# Design review: a minibinder for a Solirubrobacter receiver domain

The target is a response regulator receiver domain-containing protein from Solirubrobacter, and the sequence here may be just one domain of it.

Target sequence: MPRVLIADDDPVMRMLLTAVVDNDPALELVGAAEDAPQAVELARQHGPDVVLLDVEMPGGGGPHAAREIKRLSPTTRVLALSAHATGEQRDAMETAGADGYVVKGTPPAEVAKALRGH

Starting design, a 92-residue minibinder: MSIEERLERELQRFKREFRGFPPETRKVFEKIEFMFEIVISLLKGDLSPEMKKKLRKAAKILIELLKKNSKDFSPVMNDILDRAKKALDEVD

The site is a largely hydrophobic surface. One side is a target helix bearing Val12, Met13, Leu16, Ala19, Val20 and Asn23, with Asp10 in the loop just before it. Target Leu81, Lys104, Pro108 and Val111 complete it. The starting binder lays its second helix across this surface, making contact through Lys31, Phe34, Met35, Ile38, Val39, Ser41 and Leu42.

All structures and binding changes described here come from computer predictions, not from laboratory measurements. Each round makes one or more swaps in the parent sequence, meaning the best design so far, and is judged against it.

## The second helix and its neighbors

Round 1 swaps binder Phe34 to Leu, which is predicted to weaken binding greatly. In the parent, the ring sits among target Met13, Leu81, Lys104 and Val111. With leucine, the binder cannot be placed reliably, so there are no new contacts to compare. Leucine is hydrophobic too, which suggests that this pocket needs the size or flat shape of the ring.

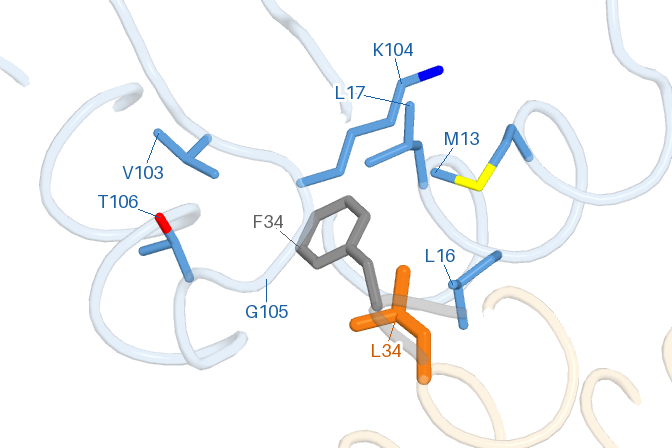
Binder Phe34 to Leu, with the old side chain in gray, the new one in orange, and target residues including Met13, Leu16 and Lys104 in blue. Each close-up shows one of several predicted models, with close polar atoms joined by dashes; the discussion ignores those that don't recur across predictions.

Round 2 changes binder Lys27 to Arg and Lys54 to Phe, and the pair is predicted to be harmful. On the second helix, Arg27 reaches target His84, where the lysine had no consistent partner. On the third, Phe54 rests against target Met15, which Lys54 only grazed. These added contacts do not explain the loss, and neither swap is kept.

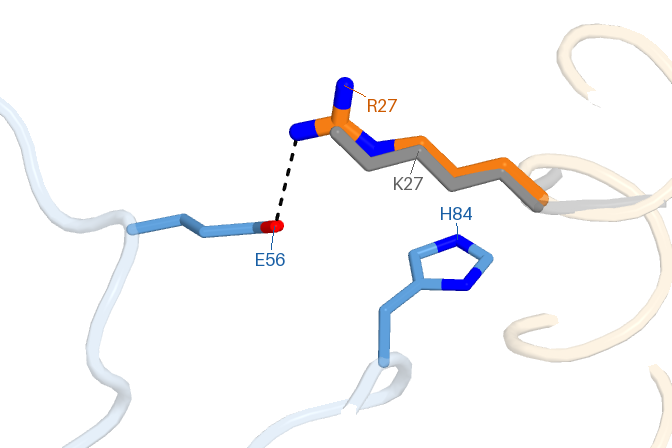
Binder Lys27 to Arg, beside target Glu56 and His84.

In round 3, binder Leu42 to Gln with Leu62 to Phe is predicted to destabilize the complex severely. Leu42 lies against target Ala19, Val20 and Asn23 in the parent, while Leu62, on the third helix, just brushes target Val12. The variant has no dependable modelled arrangement. A polar amide may suit the Ala19 and Val20 surface poorly, but the bulkier residue at 62 could also be responsible.

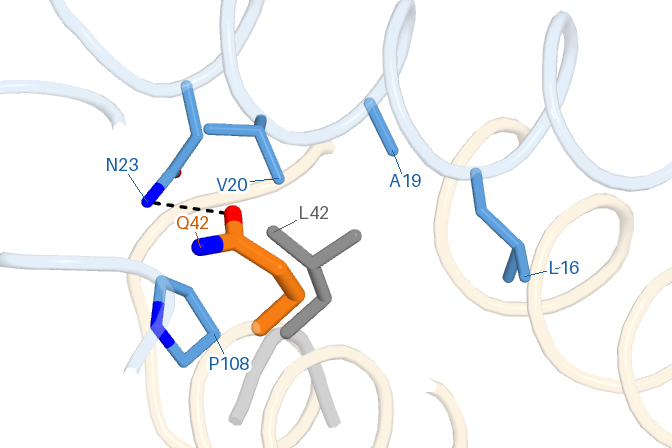
Binder Leu42 to Gln, with target Leu16, Ala19, Val20, Asn23 and Pro108.

## Along the target's loops

Round 4, binder Glu30 to Asn, is predicted to be harmless but to bring no gain. The glutamate, on the second helix, skims target Ala83 and His84, and the shorter, neutral asparagine makes no lasting contact. The charge appears to contribute little here, and the parent sequence keeps Glu30.

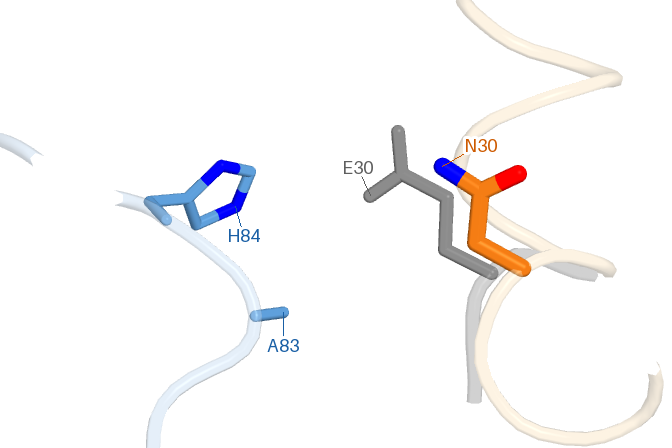
Binder Glu30 to Asn, near target Ala83 and His84.

Round 5 combines binder Glu37 to Gln with Ser41 to Tyr and is predicted to strengthen binding. Glu37 made only glancing contact with target Gly105 and Pro108, whereas Gln37 hydrogen-bonds to the Gly105 backbone and sits against Pro108. One helical turn along, Tyr41 keeps the serine's contact with Pro108 and extends to target Ala109.

An amide can donate a hydrogen bond where a carboxylate cannot, and aromatic rings fit well against proline. Either effect could explain the gain, since the swaps are not tested separately. Both enter the parent sequence.

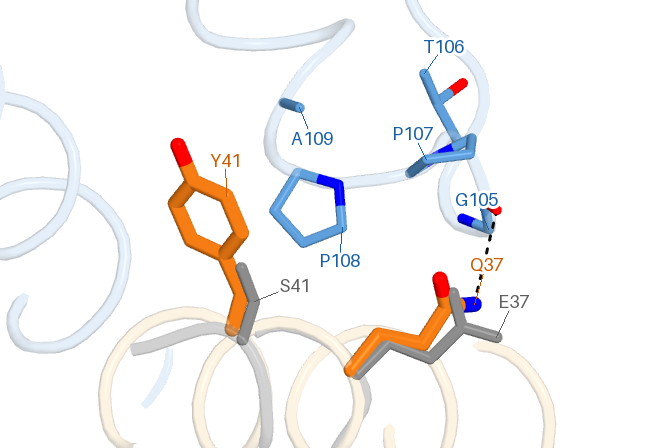
Binder Glu37 to Gln and Ser41 to Tyr, along target Gly105 through Ala109.

## The connecting loop and third helix

Round 6 makes binder Leu47 to Ala and Leu55 to Arg, a combination predicted to be very harmful. Shortening residue 47, in the loop after the second helix, removes its contact with target Asn23. On the third helix, Arg55 hydrogen-bonds to Asn23, where the leucine lightly touched target Leu16, and binder Ala58 settles against target Met15. One possible cost is placing a charge where leucine helped hold the binder's helices together. Both swaps are dropped.

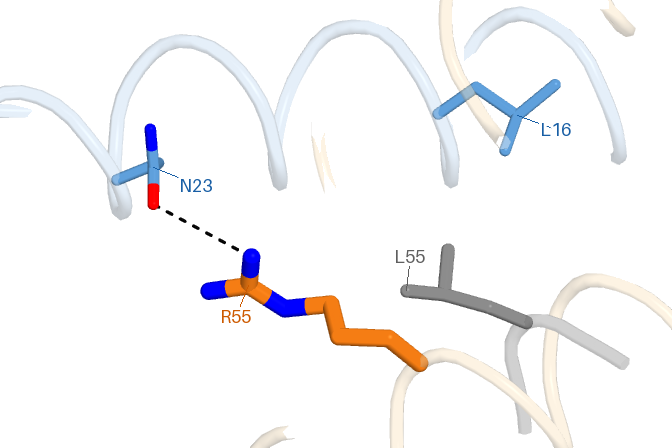
Binder Leu55 to Arg, with target Leu16 and Asn23.

## The central face and its rim

In round 7, binder Lys31 to Ala and Phe34 to Tyr together are predicted to weaken binding sharply. Ala31 gives up the salt bridge to target Asp10 and the contact with target Met13. Tyr34 hydrogen-bonds to the backbone of target Thr106 but no longer reaches target Leu81 or Val111, as though its hydroxyl draws the ring out of the pocket. Binder Gln37 also loses its backbone bond, while binder Met51 meets target Ala19. The damage could come from either swap or both.

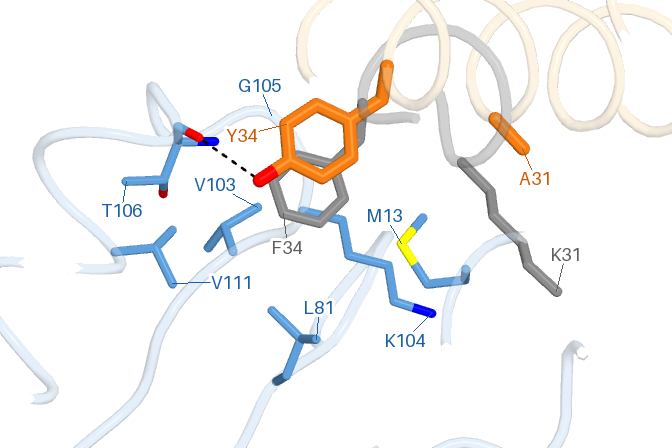
Binder Phe34 to Tyr and Lys31 to Ala, with target residues including Met13, Leu81, Thr106 and Val111.

Round 8 pairs binder Met35 to Val with Ile61 to Phe and is predicted to destabilize the complex greatly. Methionine spans target Val12, Met13 and Leu16, but the short, branched valine reaches only Leu16. On the third helix, Phe61 loses the isoleucine's faint contact with Val12. Binder Glu30 gains a hydrogen bond to the backbone of target His84. Reduced hydrophobic coverage at 35 is a plausible cause, though its effect is not isolated.

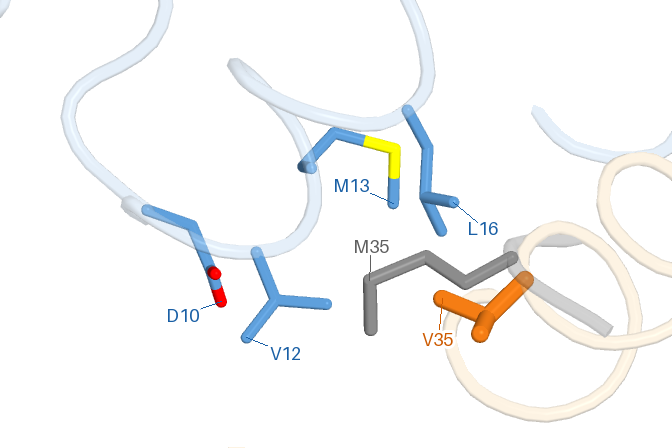
Binder Met35 to Val, facing target Asp10, Val12, Met13 and Leu16.

Binder Leu42 to Phe, in round 9, is predicted to be very harmful. The ring touches the same target residues as leucine, Ala19, Val20 and Asn23, but binder Gln37 comes away from target Pro108. The local contacts do not explain so large a loss. Perhaps the extra bulk shifts how the helix sits.

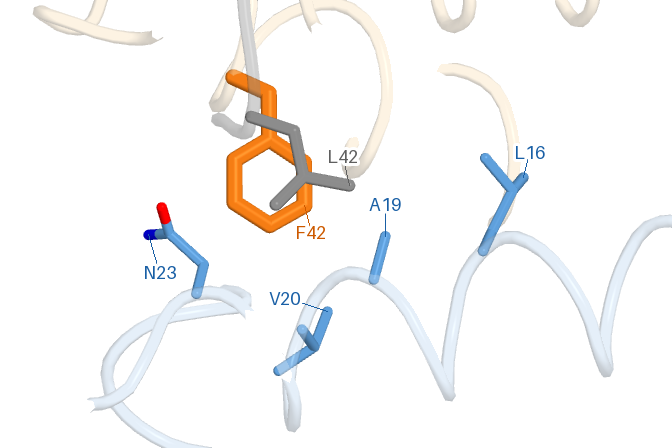
Binder Leu42 to Phe, against target Leu16, Ala19, Val20 and Asn23.

Round 10 swaps binder Lys31 to Tyr and is predicted to weaken binding by a large margin. Tyrosine keeps contact with target Met13 and adds target Lys104, but replaces the salt bridge to target Asp10 with a hydrogen bond. Elsewhere, binder Arg26 meets target His84, and binder Ile38 and Tyr41 meet target Val20. These additions do not compensate, which suggests that the positive charge at 31 matters.

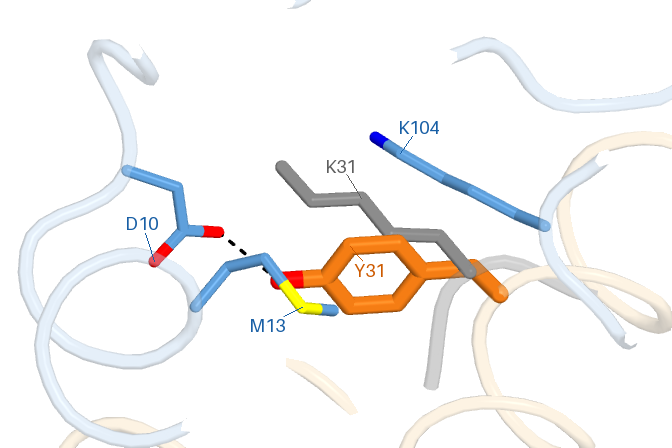
Binder Lys31 to Tyr, with target Asp10, Met13 and Lys104.

In round 11, binder Ala58 to Gly is predicted to destabilize the complex. The alanine's light contact with target Val12 and Met15 disappears, and binder Val39 loses target Leu16. Glycine favors helices less than alanine does, so it may loosen the third helix and the support it gives the second.

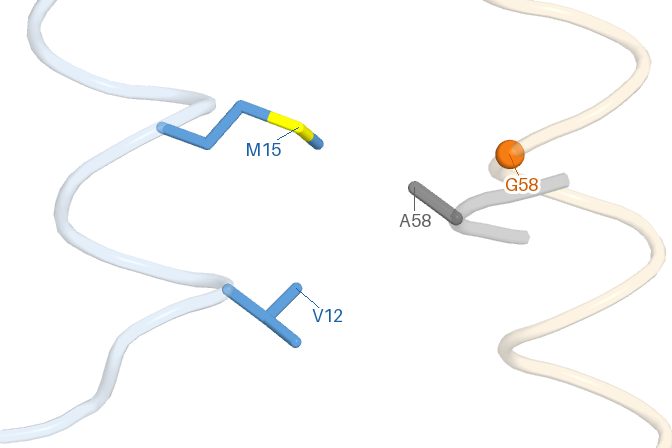
Binder Ala58 to Gly, near target Val12 and Met15.

Round 12 changes binder Lys31 to Arg, which is predicted to leave binding about the same. Arginine retains the Met13 contact and the Asp10 salt bridge on the target, and adds bridges to target Asp8 and Asp54. It also approaches target Lys104, whose positive charge may offset that benefit. The result fits a preference for a basic side chain here, and Lys31 stays.

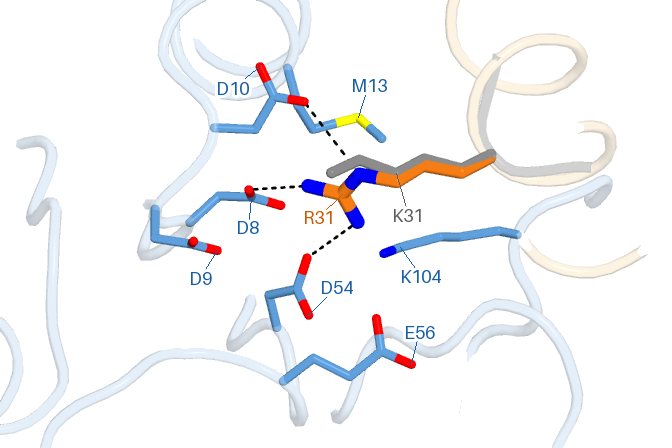
Binder Lys31 to Arg, among target residues including Asp8, Asp10, Asp54 and Lys104.

Binder Val39 to Trp, in round 13, is predicted to be severely harmful. Valine sits against target Leu16, while tryptophan finds no stable contact with the target, and binder Gln37 loses its bond to target Gly105. The large indole probably cannot fit the space that valine occupies.

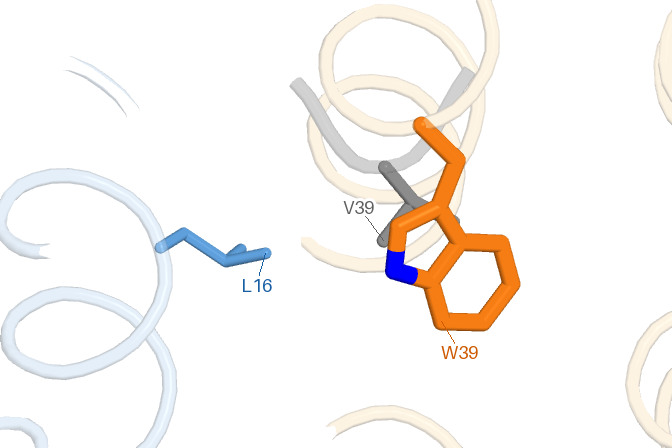
Binder Val39 to Trp, beside target Leu16.

Round 14 combines binder Phe34 to Gln with Gln37 to Leu and is predicted to weaken binding greatly. Of the ring's target partners, Gln34 keeps only Met13. Leu37 touches target Gly105 and Pro108, but its side chain cannot hydrogen-bond.

The changes spread: binder Met35 loses target Val12 and Met13, and binder Val39 loses target Leu16. Binder Lys27, Glu30 and Ile38 pick up target Glu56, Ala83 and Val20, respectively. An underfilled pocket at 34 would agree with round 1, although Leu37 may contribute.

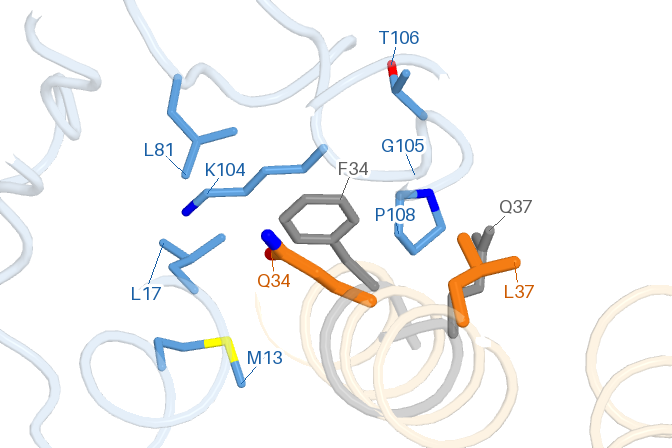
Binder Phe34 to Gln and Gln37 to Leu, with target residues including Met13, Leu81, Gly105 and Pro108.

## The binder loop beside target Asn23

Round 15 swaps binder Leu47 to Val, which is predicted to stabilize the complex. Leucine rested on target Asn23, and valine only grazes it. Meanwhile, binder Met51 on the third helix comes against target Ala19, and binder Gln37 loses its hydrogen bond to target Gly105. A smaller loop residue may let the third helix move closer, though the contacts do not settle the cause. Val47 joins the parent sequence.

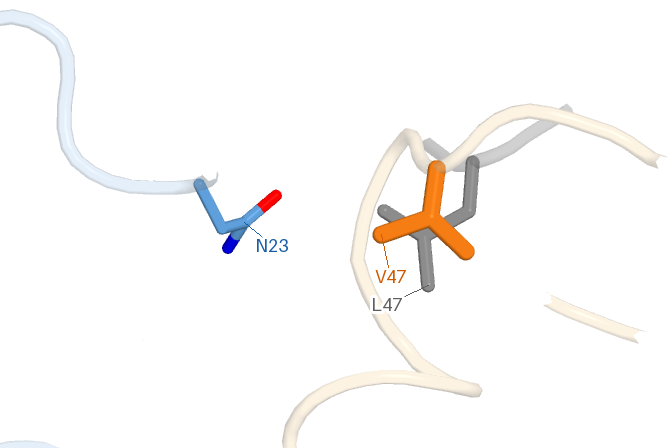
Binder Leu47 to Val, next to target Asn23.

In round 16, binder Gly45 to Ala is predicted to be neutral. Glycine had no regular contact with the target, and the added methyl group only just reaches target Asn23. The bond from binder Gln37 to target Gly105 returns without a clear benefit, suggesting that it is not decisive. The swap is not carried forward.

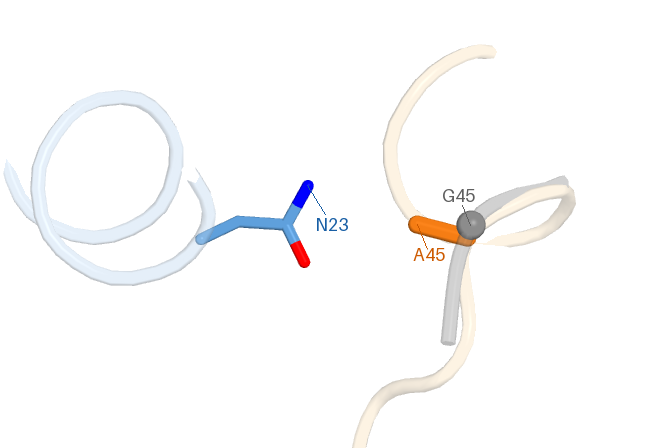
Binder Gly45 to Ala, next to target Asn23.

## The whole interface

The best design is the one from round 15, carrying Glu37 to Gln, Ser41 to Tyr and Leu47 to Val. It is predicted to bind much more strongly than the starting design. Its interface is modelled with confidence and also shows a hydrogen bond from binder Glu30 to target His84.

Final sequence: MSIEERLERELQRFKREFRGFPPETRKVFEKIEFMFQIVIYLLKGDVSPEMKKKLRKAAKILIELLKKNSKDFSPVMNDILDRAKKALDEVD

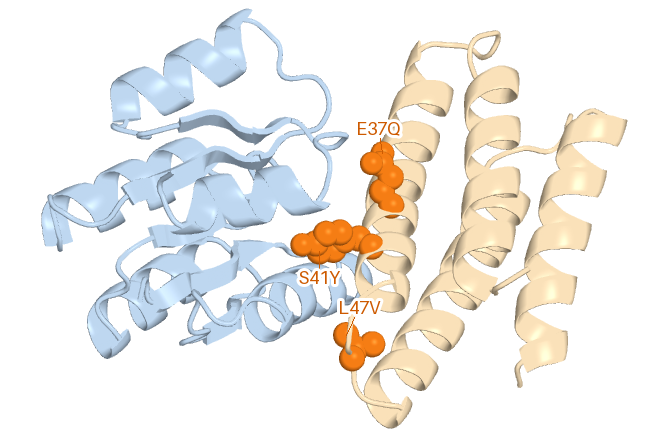
The final complex, with the target in pale blue, the binder in pale orange, and side chains that differ from the start as orange spheres.

The predictions favor a binder helix with a closely fitted hydrophobic face. On the binder, that means phenylalanine at 34 for the pocket around target Leu81 and Val111, and probably a long nonpolar side chain at 35. Aliphatic residues at 38, 39 and 42 cover the surface around target Leu16 and Val20. At the rim, the predictions favor lysine or arginine at 31 opposite target Asp10, and Gln37 together with Tyr41 over target Pro108. In the binder's loop, valine is preferred to leucine at 47.

Single swaps argue against leucine at 34, aromatic bulk at 39 or 42, tyrosine in place of the charge at 31, and glycine at 58. Polar groups at 34 or 42, a shorter residue at 35 and a charge at 55 also look risky, though that evidence comes from paired swaps. Across these predictions, extra contacts at the edge do not make up for a poorer fit at the center.